Student: The target is bacterial NrdH-redoxin: MAVHATLFTTPTCGYCRQAEEYLKRLDIPVKKRDISRDPRALEECQRRSGGSAVPVIVLKGKTIVGFDKARIDRILGIG

The starting antibody Fv is: VH: DVQLVESGGGLVQPGGSRKLSCAASGFTFSDHSMHWVRQAPEKGLEWVAYIAASGRNKYYADTVKGRFTISRDNPKNTLFLQMTSLRSEDTAMYYCARDQYTEDEEYYGMDVWGAGTTVTVSS VL: DIQLTQSPASLAVSLGQRVTISCRASESVSSDGDNYLQWYQQKPGQPPKLLIYAASNLASGVPARFSGSGSGTDFSLNIHPVEEDDIAMYFCQQEFSIPWTFGGGTKLEIK

A model of the two together, with the target as the first chain:
Amino acid sequence: MAVHATLFTTPTCGYCRQAEEYLKRLDIPVKKRDISRDPRALEECQRRSGGSAVPVIVLKGKTIVGFDKARIDRILGIG
Amino acid sequence: DVQLVESGGGLVQPGGSRKLSCAASGFTFSDHSMHWVRQAPEKGLEWVAYIAASGRNKYYADTVKGRFTISRDNPKNTLFLQMTSLRSEDTAMYYCARDQYTEDEEYYGMDVWGAGTTVTVSS
Amino acid sequence: DIQLTQSPASLAVSLGQRVTISCRASESVSSDGDNYLQWYQQKPGQPPKLLIYAASNLASGVPARFSGSGSGTDFSLNIHPVEEDDIAMYFCQQEFSIPWTFGGGTKLEIK
Repeated sequence: MAVHATLFTTPTCGYCRQAEEYLKRLDIPVKKRDISRDPRALEECQRRSGGSAVPVIVLKGKTIVGFDKARIDRILGIG
Repeated sequence: DVQLVESGGGLVQPGGSRKLSCAASGFTFSDHSMHWVRQAPEKGLEWVAYIAASGRNKYYADTVKGRFTISRDNPKNTLFLQMTSLRSEDTAMYYCARDQYTEDEEYYGMDVWGAGTTVTVSS
Repeated sequence: DIQLTQSPASLAVSLGQRVTISCRASESVSSDGDNYLQWYQQKPGQPPKLLIYAASNLASGVPARFSGSGSGTDFSLNIHPVEEDDIAMYFCQQEFSIPWTFGGGTKLEIK
């Protein structure tokens, strides 16, 4: 089973670092997409979340706005 | 066939305005971000402007900010560049180019180019 | 802005020889193992054509005698063996950080 996460982030985002650390502790590969330098990442972040606040996490096809640990756990079937 | 066709070039006086069009065919235009790139006679390539697939986000080279506006009409498969306050330095061949990136295909680069349209700014 | 410096500005080689064109970026154009550096070929009187994307991937229809390599700030385009059809300008381009930028170009001639 290949479960991957996409994390929309900026360089100064503290909650993004926390989200990345949590997902890595669960052995989930994280692809980071920096919305401050990459217009394509910004466009996708806006389409999925309706805004440009980070973190935004895409996990198993679902969009999570903010570092919502409880929702991550529920999506992964561990909460 | 995937194709981009620019139009709207020509001779214009300094300080004047001109609107370029780029007609796209053979692909899902609304899936792709688009670029304008220009090339002065006997010179290299200069990126001018970028527009996201949705039209929401737009970016410009510093040399054209405040004078040029990129836009798109997705139902009509058309990209535009509105140029104002034209200067002699804007004289160039103008190309529209498709970005190959889609959310389903994650590679960057301008994989389709038109043949270009020439804008000449002279008094 | 990320400046791209190409070298040489021009060169002339015999058919069948190897050509290496260099592109140096003023800042890294790589992140997480991905390279955001492209190469384009522009033959006289034609629009540019994508040759290489992500530093080393050949675009559709590009012959295997073209190859790209590099990461970070240093990239190369290699042509071997050089054929007459390769007479063109070659440009590197980065899409790591807006604004997108091109190198100044390298003119390849056959002697």

Where do they meet?

Tutor: The site covers a helical stretch including P39, R40, E43, E44 and R47, the loop residues R37 and D38, and the strand residues K31 and R33. Antibody residues carry VH or VL, numbered sequentially along each chain; unprefixed residues are the target's. Every structure and binding effect here is computed by a prediction model, not measured.

Student: How does VH Y50K with VH Y108A fare? VH Y50 lies against P39 and R40, while VH Y108 covers D38 and R40 and hydrogen-bonds to D38.

Tutor: It ranks far lower than the start, with no reliable pose. Both rings leave R40, and the lysine probably brings unwelcome positive charge near it.

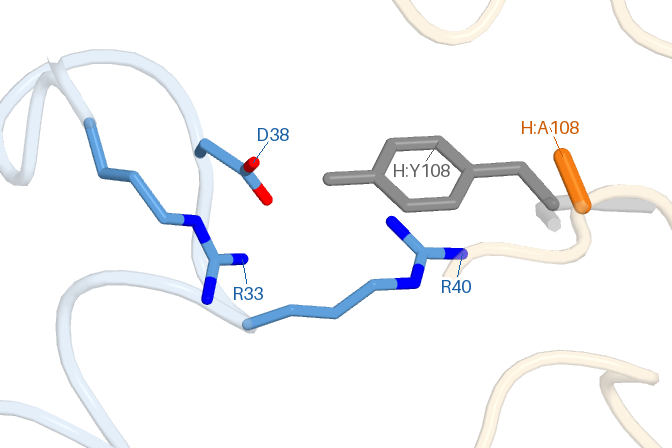
VH Y108A, overlaid on the earlier pose near R33, D38 and R40, with the old side chain gray, the new orange and target residues blue. Each close-up shows one of several predicted models, with close polar atoms joined by dashes; a bond that most other predictions lack is treated as absent in the text.

Student: What about VH A53T, VH E105N, VL S31E and VL A59E? VH A53 grazes E43, VL S31 grazes R37, and the others make no lasting contact.

Tutor: Predicted binding is improved, making this the running best. VH T53 hydrogen-bonds to E43 and VL E31 forms a salt bridge with R37, although VH R56 loses its bridge to E43. The other edited positions still lack steady contacts. The new polar pairings plausibly help, but no edit is isolated.

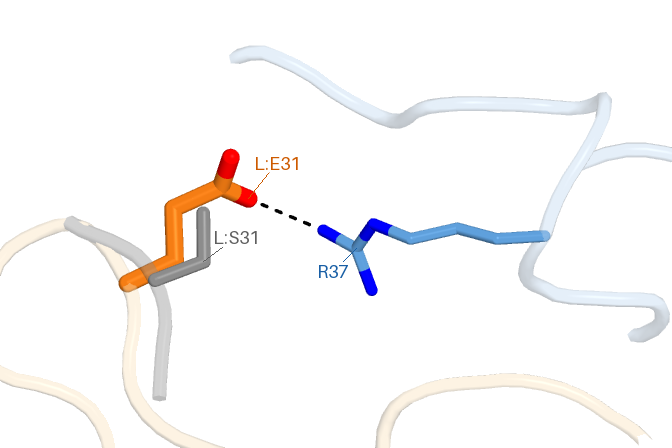
VL S31E beside R37.

Student: And VH E103N with VL E31Y? VH E103 pairs with R47 but sits against the like-charged E44; VL E31 pairs with R37.

Tutor: Predicted binding is essentially unchanged, so the running best stays. VH N103 only brushes E44 and R47, while VL Y31 settles against K32, R33 and D34. New packing and relief from repulsion may offset the lost salt bridges.

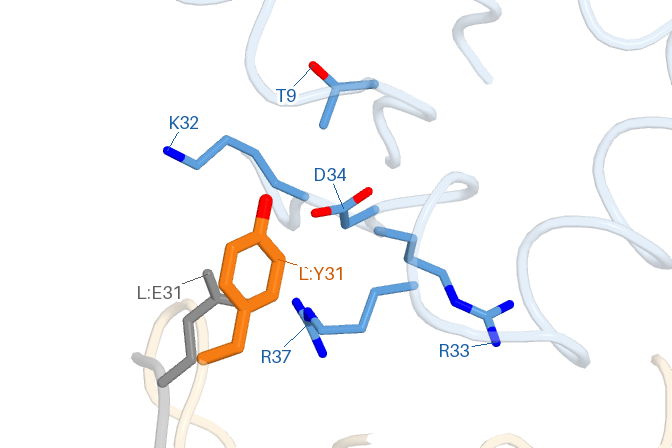
VL E31Y with T9, K32, R33, D34 and R37.

Student: Take VH S54G and VH Y108D. VH S54 hydrogen-bonds to E43 through backbone and side chain, and VH Y108 covers D38 and R40.

Tutor: That variant ranks far lower, and its placement is uncertain. Glycine has no hydroxyl for E43, and the aspartate could repel D38.

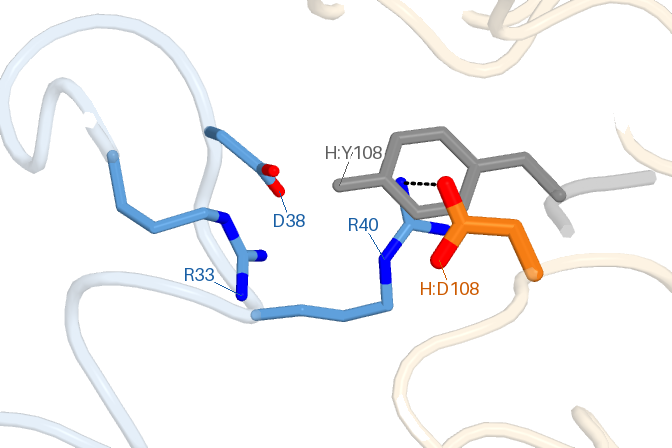
VH Y108D with R33, D38 and R40.

Student: How about VH Y50W and VH D99I? The tyrosine contacts P39 and R40; the aspartate forms a salt bridge with R40.

Tutor: Predicted binding is sharply reduced, with no dependable pose. Isoleucine cannot balance R40's charge, and tryptophan may be too bulky here.

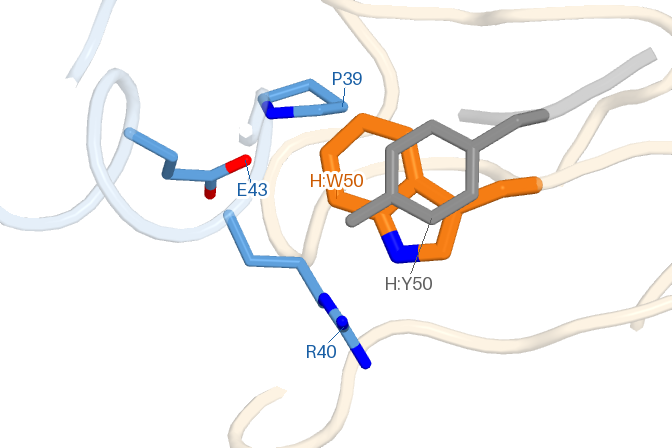
VH Y50W with P39, R40 and E43.

Student: Suppose we combine VH Y59F, VL D34N, VL E95R and VL F96T. VH Y59 rests on P39, VL D34 pairs with K31, and VL E95 with R40. VL F96 lies along R37, with a backbone hydrogen bond to it.

Tutor: The combination ranks far lower and yields no trustworthy complex. Facing R40 with another arginine is a likely problem, though the other edits could contribute.

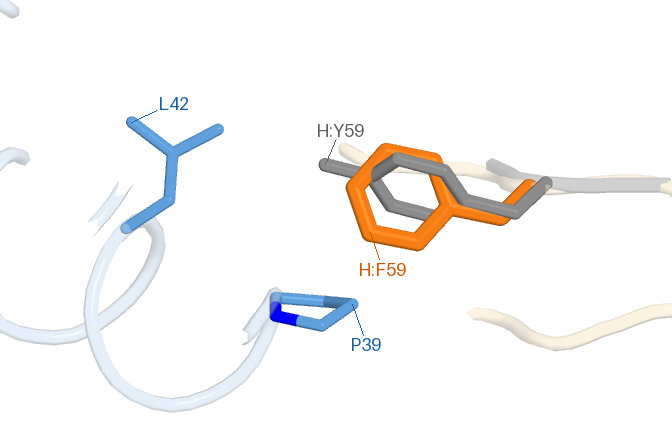
VH Y59F, overlaid on the earlier pose near P39 and L42.

Student: What of VL F96Y with VL I98V? Both old residues make backbone hydrogen bonds to R37; VL F96 also lies along it, and VL I98 contacts P39.

Tutor: Predicted binding is reduced. VL Y96 keeps the phenylalanine's contacts and VL V98 still reaches P39, but its backbone bond disappears, as does VL S97's contact with R37. The smaller valine may fit less snugly.

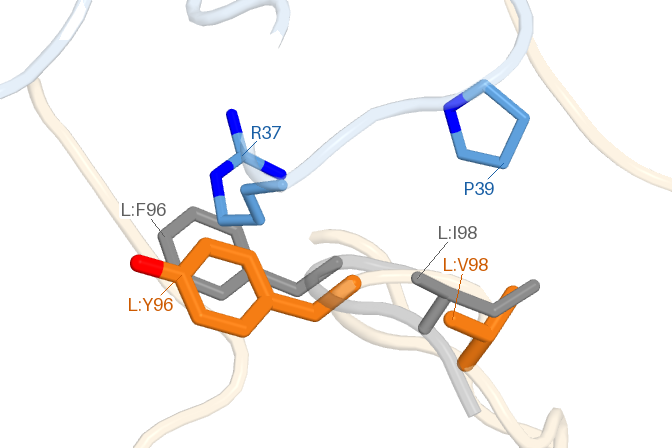
VL I98V and VL F96Y with R37 and P39.

Student: Consider VH S33V, VH Y59N, VH Y101E and VL E31K. VH S33 skims R40, VH Y59 rests on P39, and VL E31 pairs with R37. VH Y101 lies against R40 and hydrogen-bonds to R33 and E44.

Tutor: This ranks far lower, without a credible pose. Two rings vanish, and the new charges could repel E44 and R37, so the cause is unresolved.

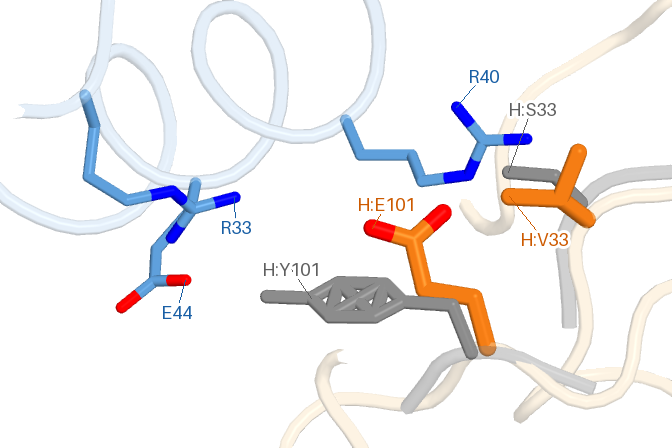
VH Y101E and VH S33V, overlaid on the earlier pose near R33, R40 and E44.

Student: And VL F96Y with VL W100Y? VL F96 holds R37, while VL W100 sits against P39 and R40.

Tutor: It ranks higher and becomes the running best. VL Y96 retains its hold on R37, and VL Y100 hydrogen-bonds to R40, suggesting that a hydroxyl suits this spot. The R37 contacts of VL S97 and VL I98 disappear here too, so those losses alone don't explain the drop with VL I98V.

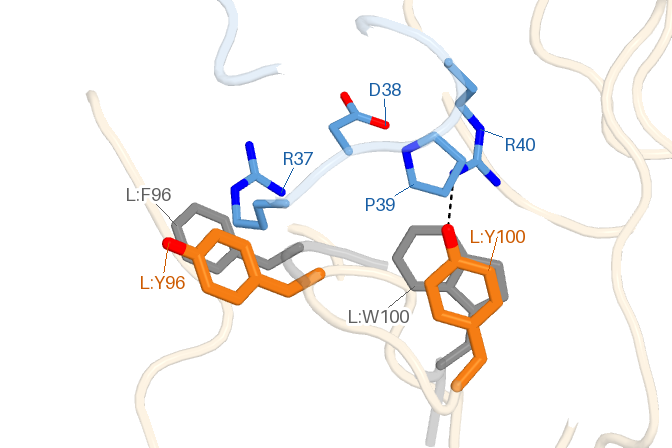
VL W100Y and VL F96Y with R37, D38, P39 and R40.

Student: What happens with VH Y59N and VL Y96V? These rings contact P39 and R37, respectively.

Tutor: Predicted binding is greatly reduced. VH N59 still meets P39, but VL V96 hardly reaches R37 and loses the backbone bond. Smaller side chains probably cover this patch poorly, despite fresh contacts elsewhere with L42 and K31.

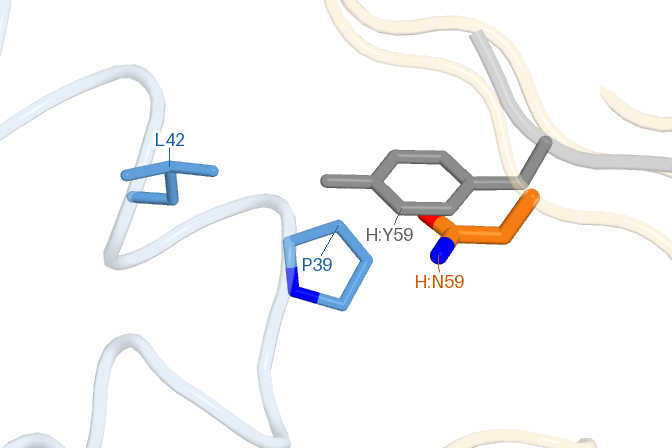
VH Y59N with P39 and L42.

Student: How do VH E103A and VH Y108G do? The glutamate contacts E44 and pairs with R47; the tyrosine spans D38 and R40.

Tutor: They rank far lower. VH A103 loses touch with the target, VH G108 only grazes R40, and VH S54's bonds to E43 go. Since an earlier variant tolerates losing the R47 bridge, the missing ring is the likelier cause.

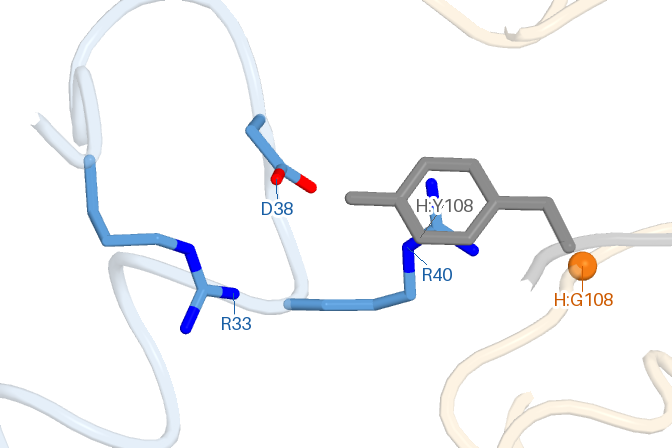
VH Y108G with R33, D38 and R40.

Student: What about VH D99L with VH Y108F? VH D99 pairs with R40, and VH Y108 hydrogen-bonds to D38.

Tutor: Predicted binding is much reduced, and no pose is convincing. The ring remains, but the carboxylate and hydroxyl are gone, so shape alone seems insufficient.

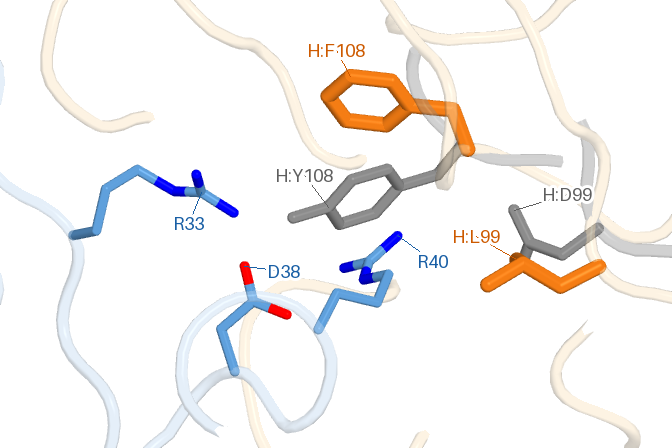
VH Y108F and VH D99L with R33, D38 and R40.

Student: And VH H32R with VH A52S? The histidine has no steady contact, while the alanine sits against E43.

Tutor: Predicted binding is improved, and both edits join the running best. VH S52 adds a hydrogen bond to E43, VH R56 regains its salt bridge there and contacts Q46, and VH N57 meets L42. A small donor plausibly suits the carboxylate, though VH R32, still without steady contact, could help indirectly.

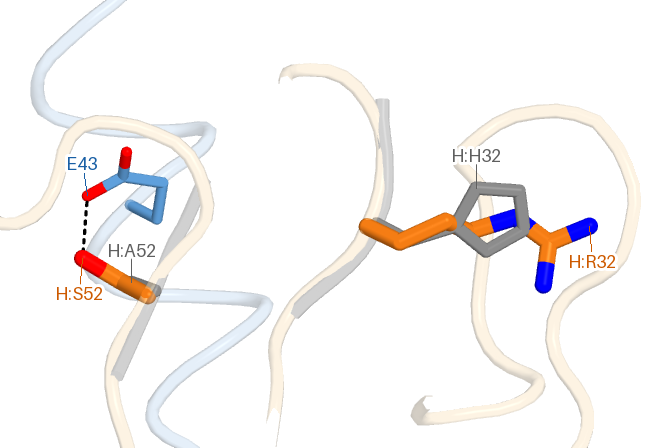
VH A52S and VH H32R with E43.

Student: Take VH Y50N and VL Y96L. The first tyrosine contacts P39 and R40, the second R37.

Tutor: The pair ranks far lower, leaving the pose in doubt. Neither replacement offers the flat face that proline and arginine often lie against.

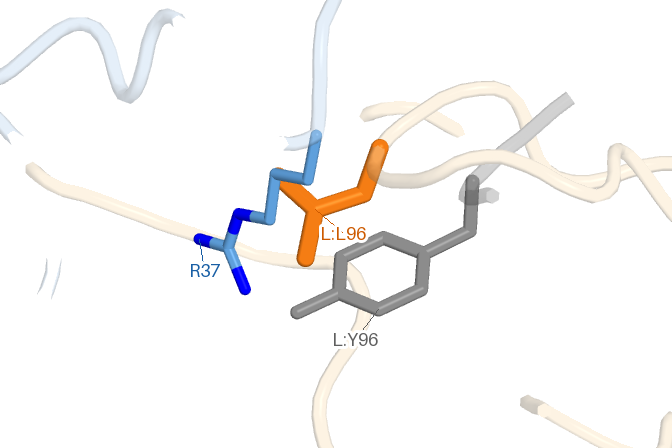
VL Y96L beside R37.

Student: What of VH E103R, VL E31L, VL I98L and VL Y100E? In order, the old residues pair with R47, pair with R37, contact P39 and hydrogen-bond to R40.

Tutor: Predicted binding is heavily reduced, even though VL E100 bridges to R40 and VL L98 keeps P39 and gains a backbone bond to R37. VH R103 meets the like-charged R47, VL L31 only brushes K32, and E43 loses bonds from VH S52, VH S54 and VH R56. Repulsion and the disturbed E43 site probably outweigh the gains.

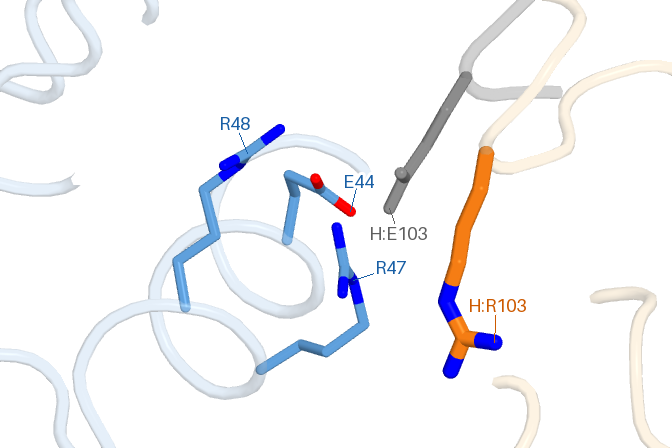
VH E103R with E44, R47 and R48.

Student: Consider VH Y50G, VH Y101W, VH Y108W and VL Y96N. The VH tyrosines all contact R40, and VL Y96 holds R37.

Tutor: This ranks far lower and docks differently. The tryptophans land around H4 and P29, VL N96 skims M1 and A2, and VH G50 has no lasting contact. Reshaping so many rings apparently spoils the original fit.

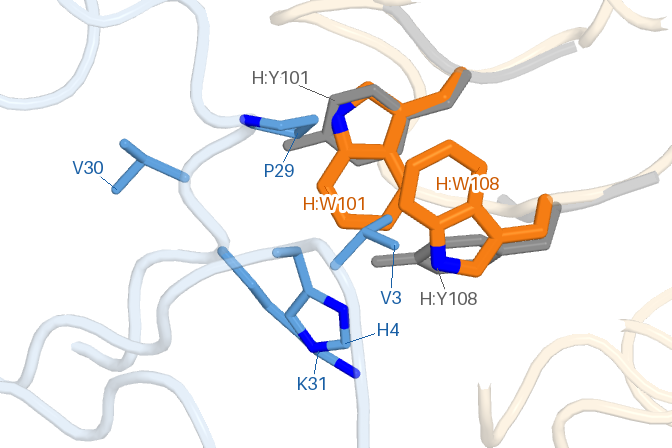
VH Y108W and VH Y101W near V3, H4, P29, V30 and K31, with the old binder overlaid on the new pose.

Student: How about VH R56E and VH Y101G? VH R56 pairs with E43 and contacts Q46; VH Y101 hydrogen-bonds to R33 and lies against R40.

Tutor: Predicted binding is greatly reduced, with no settled pose. The glutamate likely repels E43, while glycine cannot cover R40.

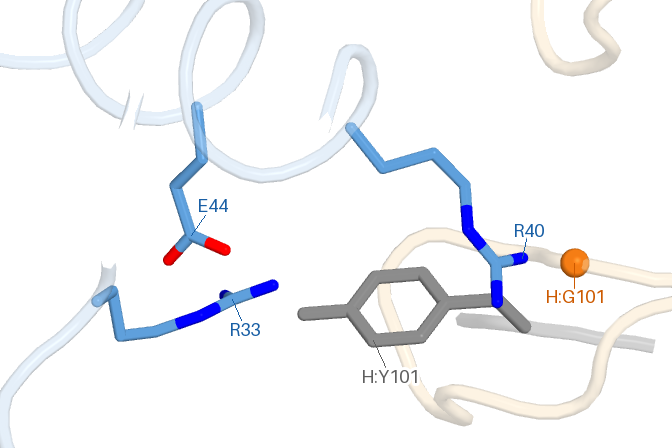
VH Y101G with R33, R40 and E44.

Student: And VH S52R with VH D99Q? The serine hydrogen-bonds to E43, and the aspartate pairs with R40.

Tutor: It ranks far lower and cannot be placed reliably. Arginine complements E43's charge but may not fit, and glutamine lacks the charge to pair with R40.

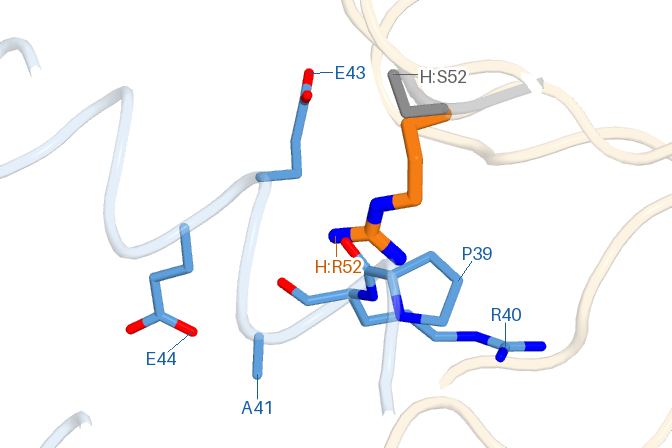
VH S52R, overlaid on the earlier pose near P39, R40, A41, E43 and E44.

Student: Which design comes out best overall?

Tutor: The one carrying VH H32R, VH A52S, VH A53T and VH E105N with VL S31E, VL A59E, VL F96Y and VL W100Y. It ranks far higher than the start, with a confidently predicted interface: VH: DVQLVESGGGLVQPGGSRKLSCAASGFTFSDRSMHWVRQAPEKGLEWVAYISTSGRNKYYADTVKGRFTISRDNPKNTLFLQMTSLRSEDTAMYYCARDQYTEDNEYYGMDVWGAGTTVTVSS VL: DIQLTQSPASLAVSLGQRVTISCRASESVSEDGDNYLQWYQQKPGQPPKLLIYAASNLESGVPARFSGSGSGTDFSLNIHPVEEDDIAMYFCQQEYSIPYTFGGGTKLEIK

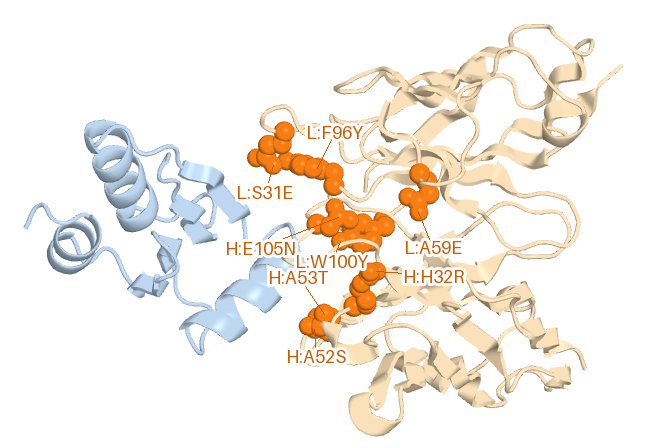
The final complex, with the target pale blue, the binder pale orange and side chains that differ from the start as orange spheres.

Student: So what does this target want?

Tutor: The predictions favor surrounding R40 with acids at VH D99 and VL E95 and tyrosines at VH Y50, VH Y101, VH Y108 and VL Y100. For E43, they favor small donors at VH S52, VH T53, VH S54 and VH N57, backed by the positive VH R56. P39 suits packing from VH Y50, VH Y59 and VL I98, and R37 suits an aromatic at VL position 96. The salt bridges from VL E31 and VH E103 appear more replaceable.

Because edits come in groups, these single-position preferences are inferences. The predictions argue against shrinking the rings, removing R40's acidic partners, crowding the E43 site, or placing like charges opposite R40, E43 or R47.